Substitutions in an antibody Fv against a histidine kinase

The target was a histidine kinase from Enterobacteriaceae, or possibly one domain of it.

Target sequence: MHSATSEEQLNEYFGQSAQTFEAERLFIHELSASLRSNQIEVTNKNLILAVIRLLETEEDVVKLDVYRSALERIVQQTPDDL

Starting heavy chain (HC) and light chain (LC), each numbered sequentially: VH: QVQLVQSGAEVKKPGSSVKVSCKASGGSFSYYQISWVRQAPGQGLEWMGSIYPVYGSTNYAQKFQGRVTITADESTSTAYMELSSLRSEDTAVYYCARLSRFNFNHWGQGTLVTVSS VL: DIQMTQSPSSVSASVGDRVTITCRASQGVYSYLNWYQQKPGKAPKLLIYAASSLQSGVPSRFSGSGSGTDFTLTISSLQPEDFATYYCQQNLKGTTFGQGTKVEIK

Predicted complex (target, then binder):
Amino acid sequence: MHSATSEEQLNEYFGQSAQTFEAERLFIHELSASLRSNQIEVTNKNLILAVIRLLETEEDVVKLDVYRSALERIVQQTPDDL
Amino acid sequence: QVQLVQSGAEVKKPGSSVKVSCKASGGSFSYYQISWVRQAPGQGLEWMGSIYPVYGSTNYAQKFQGRVTITADESTSTAYMELSSLRSEDTAVYYCARLSRFNFNHWGQGTLVTVSS
Amino acid sequence: DIQMTQSPSSVSASVGDRVTITCRASQGVYSYLNWYQQKPGKAPKLLIYAASSLQSGVPSRFSGSGSGTDFTLTISSLQPEDFATYYCQQNLKGTTFGQGTKVEIK
Repeated sequence: MHSATSEEQLNEYFGQSAQTFEAERLFIHELSASLRSNQIEVTNKNLILAVIRLLETEEDVVKLDVYRSALERIVQQTPDDL
Repeated sequence: QVQLVQSGAEVKKPGSSVKVSCKASGGSFSYYQISWVRQAPGQGLEWMGSIYPVYGSTNYAQKFQGRVTITADESTSTAYMELSSLRSEDTAVYYCARLSRFNFNHWGQGTLVTVSS
Repeated sequence: DIQMTQSPSSVSASVGDRVTITCRASQGVYSYLNWYQQKPGKAPKLLIYAASSLQSGVPSRFSGSGSGTDFTLTISSLQPEDFATYYCQQNLKGTTFGQGTKVEIK
């Protein structure tokens, strides 16, 4: 039995609100591809870690807005007791 | 619900250091920013700095750069703030707060640090 | 650094009055603007997040508006328990609080 991947679950979440989250969907898609290309499993934890690193060095407020919006959604989809 | 419990009040002499703890319970710790905010008597709220516990990565307000050190211990879900070279104007209540989404919805009870000669 | 300027610094008002507090950011913060209430001896309490969203458990007489650089907190009918100091806070880039507005009940 297959379970949805972290990216698939997040895409369904963003798709339900597509008109408000287009940039976030694209960012998560690109970030997931980047993780795969570096042999890193695409999980909510690994996405969170990657977004936090981006937040630490980003100066562009438009990008900061997208990263923070994406991070909020990923954290909301991650169980508290991990 | 996450709860933040801080260490008790401190009385310090000028030139010394203080280290205040902030223990989180009832919620996630490592992936949320923990900030330190102080308030001198009769004054406003002043952000000092923050940490993402998962990386130990910190950001400090320019005013406190070089005097403040913020750390976290993921195994005990505890953040720490150490302020060195204390002066009388550092007398304040020190709060920890967890950034949830875009706001500080969770605050510690505050720790009074009194600096007197 | 994004600086936050509140006005007025204090206001004296009667129960039932409409109270308006403003907050201006030195550069745009979108809607990453929060409002807090603080009573003496207590930690700040979140009232409004994302400029206009009412935090759970906060009375509906509190409302927030604005985006970008200019923001307003309104108390539509001041109550005795609203005696407190109110702070705005941006959280787009770092964190910055306004200097606070003390609301005193006549």

All structures and binding effects described here were predicted by computation, and none was measured.

Round 1. HC F102→W and LC Y49→Q were made together. HC F102, in CDR-H3, lay against target R68 and E72, while the framework residue LC Y49 had no lasting contact. Predicted affinity rose, and both substitutions were kept. HC W102 packed against target L55, R68 and L71 and hydrogen-bonded to the R68 backbone, whereas LC Q49 remained unengaged. The larger indole plausibly reached hydrophobic surface that the phenyl ring had missed, although neither substitution was tested alone.

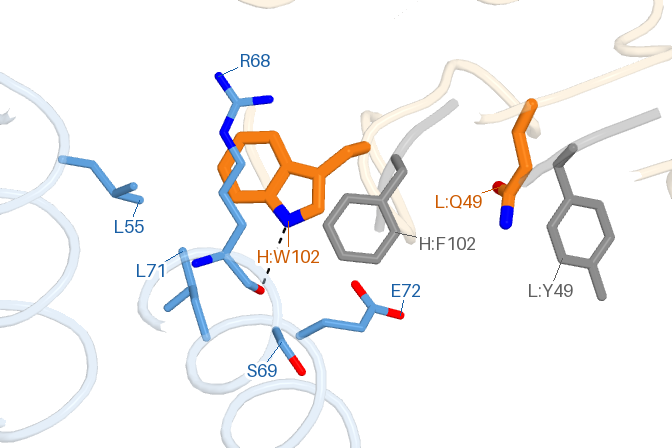
HC F102→W and LC Y49→Q, with old side chains in gray, new ones in orange, and target L55, R68, L71 and E72 in blue. In every panel, a dashed line is a polar contact in that particular model; the text follows the consensus of the predictions, so the two can differ.

Round 2. HC Y55→W enlarged a CDR-H2 residue that rested on target L49, I52 and R53. The variant was predicted to bind far worse and was discarded. It could not be placed reliably on the target, so its contacts were unknown. The indole may have been too bulky for this helical surface.

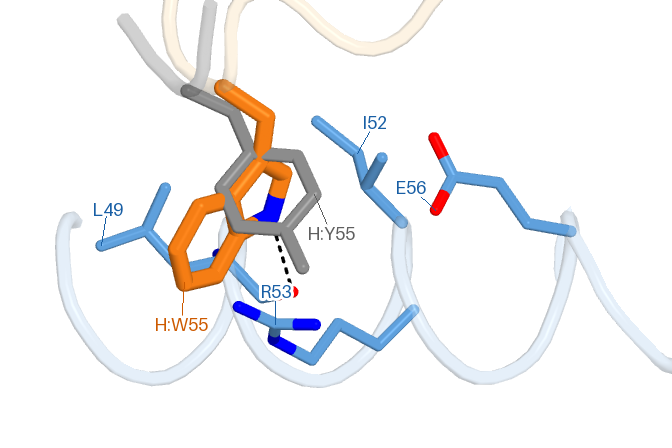
HC Y55→W beside target L49, I52, R53 and E56.

Round 3. HC Y31→F was combined with the reversion HC W102→F. HC Y31, in CDR-H1, touched target K45, I48, V75 and T78, and HC W102 covered target L55, R68 and L71. Predicted affinity fell sharply, and neither substitution was retained. No dependable model of the complex emerged. Loss of the tyrosine hydroxyl, the indole or both could have been responsible.

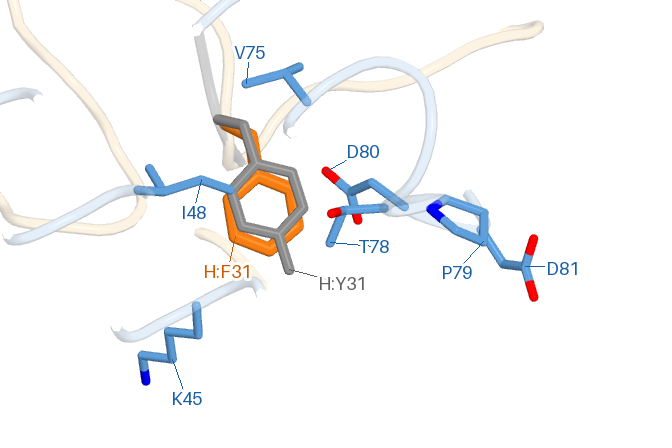
HC Y31→F with target K45, I48, V75 and T78 through D81.

Round 4. HC S30→F altered a CDR-H1 residue whose backbone hydrogen-bonded to target D80. The variant was superior by the score and became the best design so far. The backbone bond persisted, and neighboring HC Y31 gained contact with target P79, although HC E74 came close to the like-charged target D81. The ring may have helped seat CDR-H1 against the target's terminal loop, outweighing any repulsion.

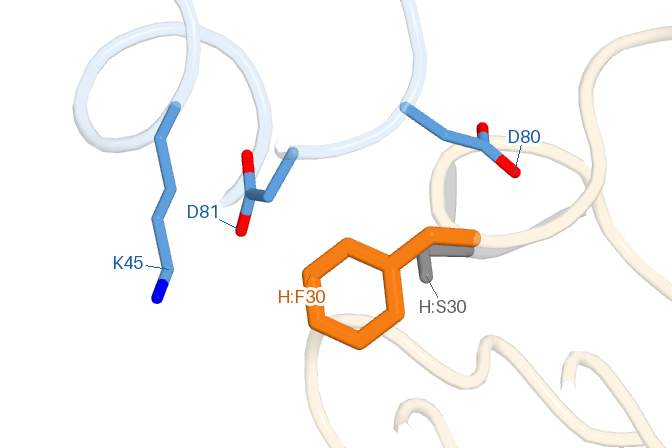
HC S30→F near target K45, D80 and D81.

Round 5. HC S28→Y replaced a CDR-H1 serine that only grazed target T78, P79 and D80. Predicted affinity was essentially unchanged, so serine stayed. The tyrosine lay on target P79 and HC G27 formed a backbone-to-backbone hydrogen bond with target D80, but HC Y31 lost its own contact with that proline. The gains and the loss probably offset each other.

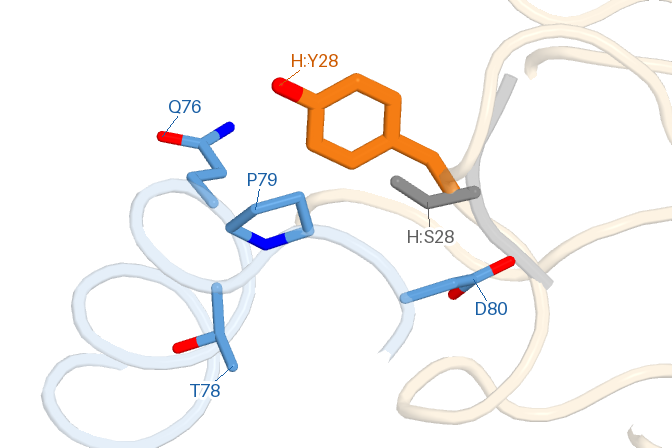
HC S28→Y with target Q76, T78, P79 and D80.

Round 6. LC Y30→A removed a CDR-L1 ring that leaned on target V61. The variant was about equal by the score and was not adopted. Alanine still touched the valine, and hydrogen bonds appeared from HC S100 to target E72 and from LC Y32 to the backbone of target D65. The ring seemed dispensable, though these new bonds may have compensated for its removal.

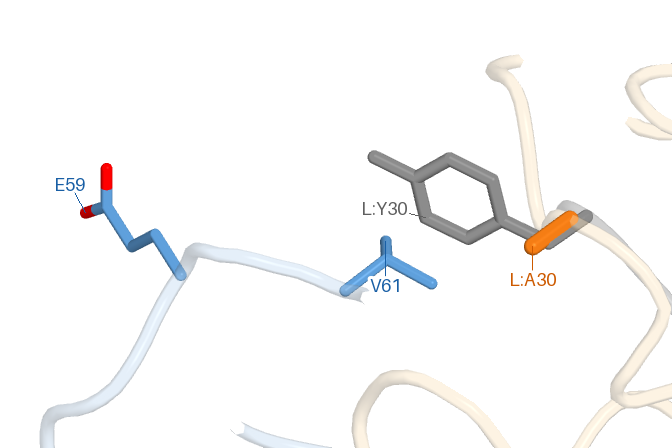
LC Y30→A beside target E59 and V61.

Round 7. HC Y32→I was paired with LC K93→H. HC Y32, in CDR-H1, sat against target V75, and LC K93, in CDR-L3, made only glancing contact with target E59. The pair was predicted to bind much worse and was dropped. With no trustworthy binding arrangement, the cause remained open: isoleucine may have been a poor stand-in for a flat ring, or the lysine's charge may have mattered near the glutamate.

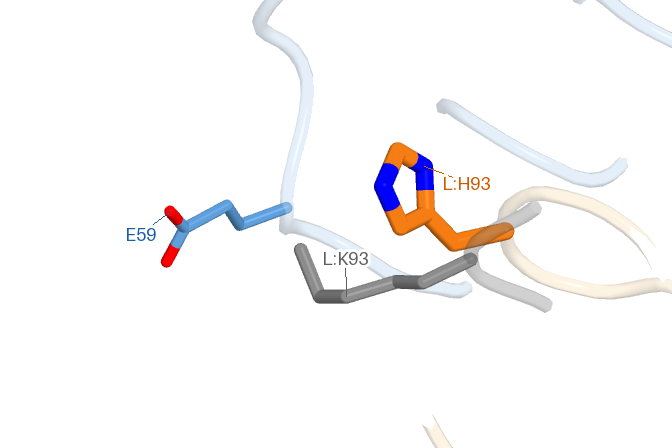
LC K93→H near target E59, with the variant overlaid on the earlier pose.

Round 8. LC Y30→L put a branched aliphatic side chain in place of the ring touching target V61. Predicted affinity fell, and tyrosine was retained. Leucine touched the same valine, so the contacts did not explain the decline. Since alanine had been tolerated, an awkward fit of leucine was a likelier cause than loss of the ring.

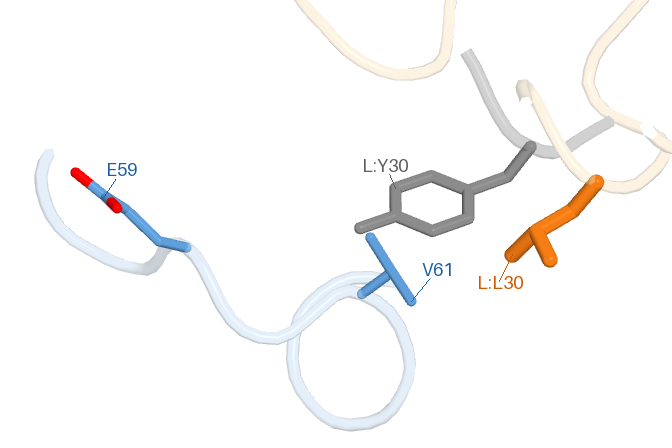
LC Y30→L beside target E59 and V61.

Round 9. LC Y32→R changed a CDR-L1 residue that packed against target V61 and R68 and hydrogen-bonded to target D65. The variant was far inferior by the score and was rejected. Arginine formed a salt bridge with the aspartate but did not reproduce the packing. HC W102 also moved onto target D65, losing target L55, L71 and its bond to the R68 backbone. The new charge pair apparently could not make up for disrupted packing in both chains.

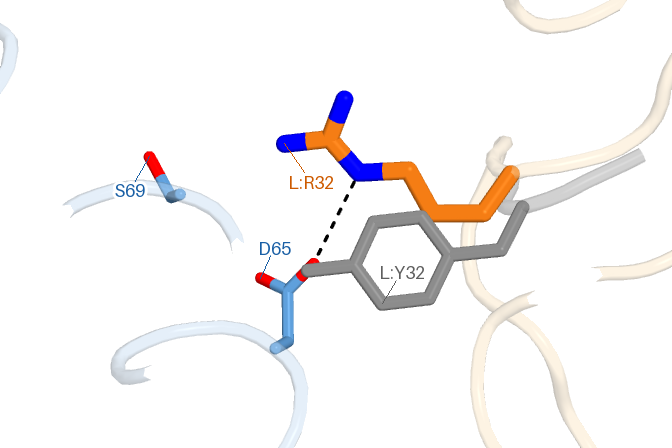
LC Y32→R with target D65 and S69, the earlier binder overlaid on the new pose.

Round 10. HC Y55→F removed the hydroxyl from the ring lying on target L49, I52 and R53. The variant was predicted to bind worse and was set aside. The antibody docked differently, with the phenylalanine against target L35, I40, N46, L49 and A50. A wholly nonpolar ring may have favored this other, largely hydrophobic patch at the expense of the original fit.

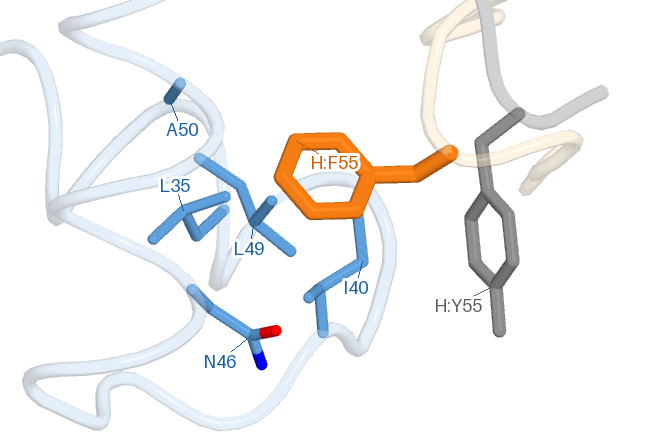
HC Y55→F with target L35, I40, N46, L49 and A50, the earlier binder overlaid on the new pose.

Round 11. HC Y31→M replaced a tyrosine that by then contacted target K45, I48, V75, T78 and P79 and hydrogen-bonded to target D81. Predicted affinity fell steeply, so the tyrosine remained. The complex could not be modelled with confidence. Flexible methionine, lacking both ring and hydroxyl, probably could not span the target's helices and terminal loop in the same way.

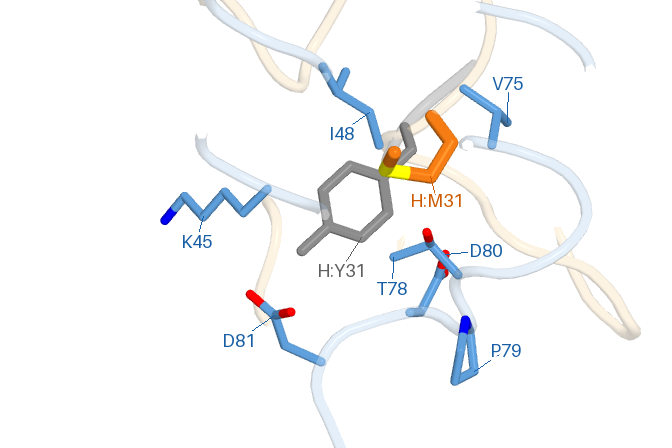
HC Y31→M with target K45, I48, V75 and T78 through D81, the variant overlaid on the earlier pose.

Round 12. HC Y52→F took the hydroxyl from a CDR-H2 residue resting on target I52. The variant was greatly inferior by the score and went no further. It had no reliable placement on the target. The result suggested a role for the hydroxyl, perhaps in supporting the loop, but the packing contact alone did not explain it.

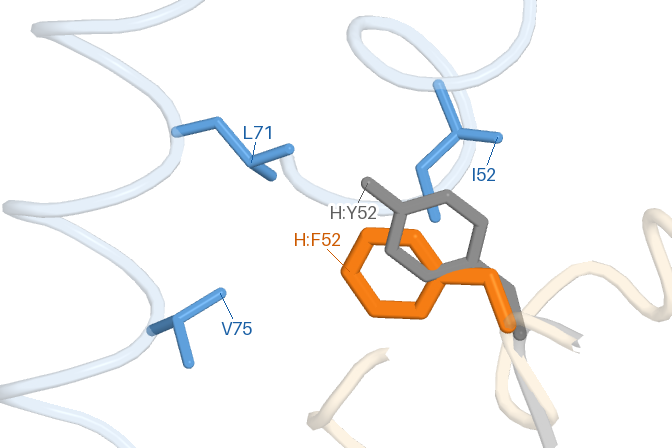
HC Y52→F with target I52, L71 and V75, the variant overlaid on the earlier pose.

Round 13. LC Y32→T shortened the side chain that touched target V61 and R68 and bonded to target D65. The variant was predicted to bind far worse and was not kept. Threonine made no persistent contact, and the antibody shifted. HC V54 lost target K45, while HC W102 lost target L55 and the bond to the R68 backbone. Together with round 9, this suggested that LC Y32 helped hold the tryptophan in place, and that a hydroxyl without the ring's reach was insufficient.

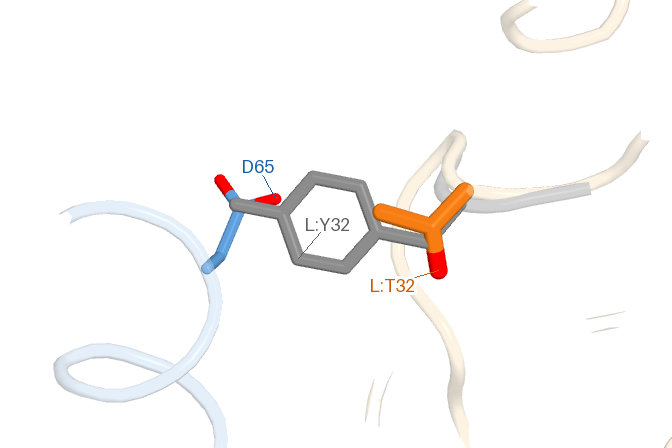
LC Y32→T with target D65, the earlier binder overlaid on the new pose.

Round 14. HC Y55→D exchanged the ring on target L49, I52 and R53 for a short acidic side chain. Predicted affinity rose, making this the best design so far. Aspartate touched only target L49, and HC S100 gained a hydrogen bond to target E72. Meanwhile HC Y31 lost target P79, HC S57 lost its bond to target E56, and HC W102 lost its bond to the target R68 backbone. These contacts did not readily explain the improvement. Given the results with tryptophan and phenylalanine, the site may have preferred a small polar residue, perhaps helped by attraction to nearby target R53, although no salt bridge appeared.

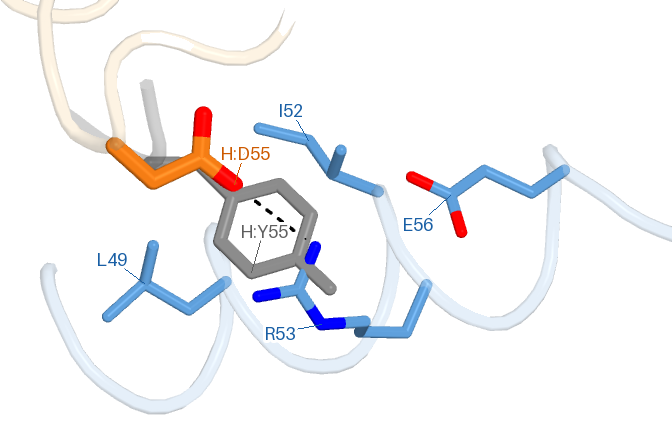
HC Y55→D beside target L49, I52, R53 and E56.

Round 15. HC F29→H changed a CDR-H1 residue that hydrogen-bonded through its backbone to target D80. The variant was far inferior by the score, and phenylalanine stayed. Histidine had no stable contact, and HC F30 also lost its backbone bond to target D80. A hydrophobic residue here commonly points into the antibody's core, so the more polar histidine may have distorted the loop that presented both bonds.

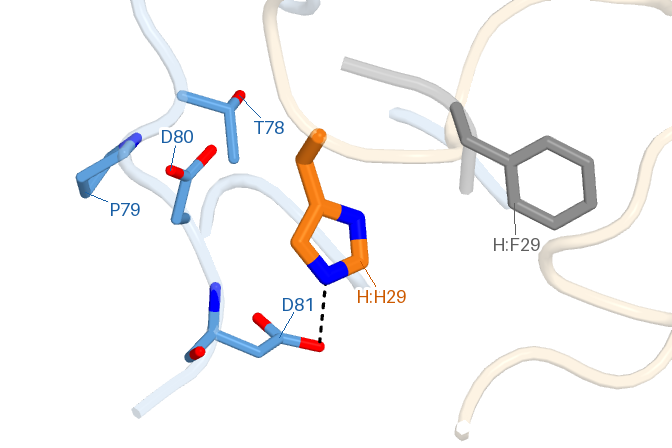
HC F29→H with target T78 through D81, the earlier binder overlaid on the new pose.

Round 16. LC Y30→H placed a smaller, polar ring where tyrosine met target V61. The variant was predicted to bind about as well and was not carried forward. Histidine preserved the valine contact. As with alanine, this implied that the position had no particular need for tyrosine.

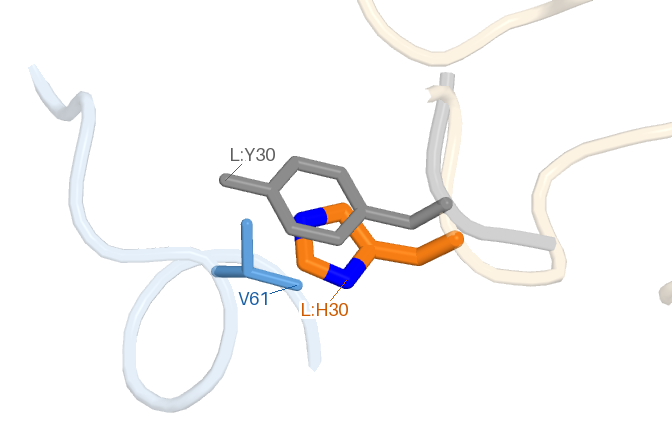
LC Y30→H beside target V61.

Round 17. HC Y32→W enlarged the CDR-H1 ring that lay against target V75. Predicted affinity held roughly level, and the best design so far stood. Tryptophan kept that contact and also reached target E72 and Q76. There was evidently room for a larger ring, but covering these polar residues seemed to add little.

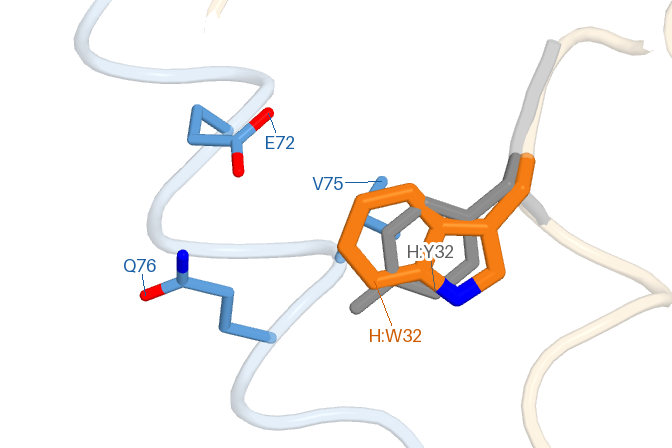
HC Y32→W with target E72, V75 and Q76.

The best design overall came from round 14 and carried HC S30→F, HC Y55→D, HC F102→W and LC Y49→Q. It was predicted to bind far better than the starting antibody, and its interface was modelled with moderate confidence.

Final sequence: VH: QVQLVQSGAEVKKPGSSVKVSCKASGGSFFYYQISWVRQAPGQGLEWMGSIYPVDGSTNYAQKFQGRVTITADESTSTAYMELSSLRSEDTAVYYCARLSRWNFNHWGQGTLVTVSS VL: DIQMTQSPSSVSASVGDRVTITCRASQGVYSYLNWYQQKPGKAPKLLIQAASSLQSGVPSRFSGSGSGTDFTLTISSLQPEDFATYYCQQNLKGTTFGQGTKVEIK

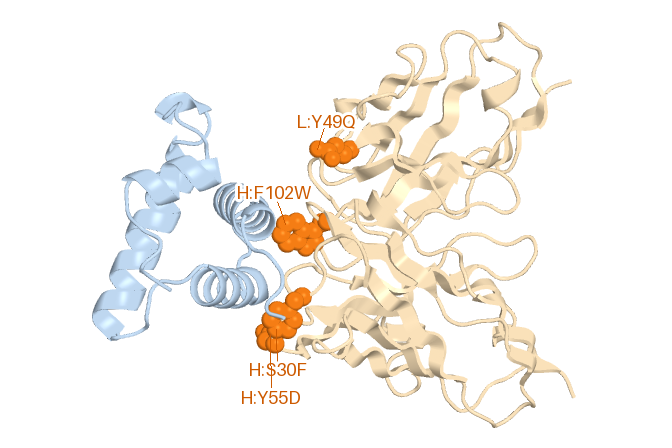
The final complex, with the target in pale blue, the antibody in pale orange and the substituted side chains as orange spheres.

Against this target, the predictions favored aromatic side chains on the helices, supported by hydrogen bonds. These were tryptophan at HC 102 against target L55, R68 and L71; tyrosine at LC 32 against target V61, L64 and D65; tyrosine at HC 52 on target I52; and tyrosine at HC 31 spanning target K45, I48, V75, T78 and D81. Phenylalanines were preferred at HC 29 and 30, whose backbones bonded to target D80. HC S100 and the HC R101 backbone bonded to target E72, and the LC N91 and L92 backbones to target R68, though these antibody positions were never varied.

At HC 55, beside target L49, the predictions preferred aspartate to every aromatic residue tried. HC 32 accepted tyrosine or tryptophan, and LC 30 accepted tyrosine, alanine or histidine but fared worse with leucine. The predictions argued most strongly against tryptophan at HC 55, histidine at HC 29, and giving up the tyrosines at HC 31, HC 52 or LC 32, the last even in exchange for a salt bridge.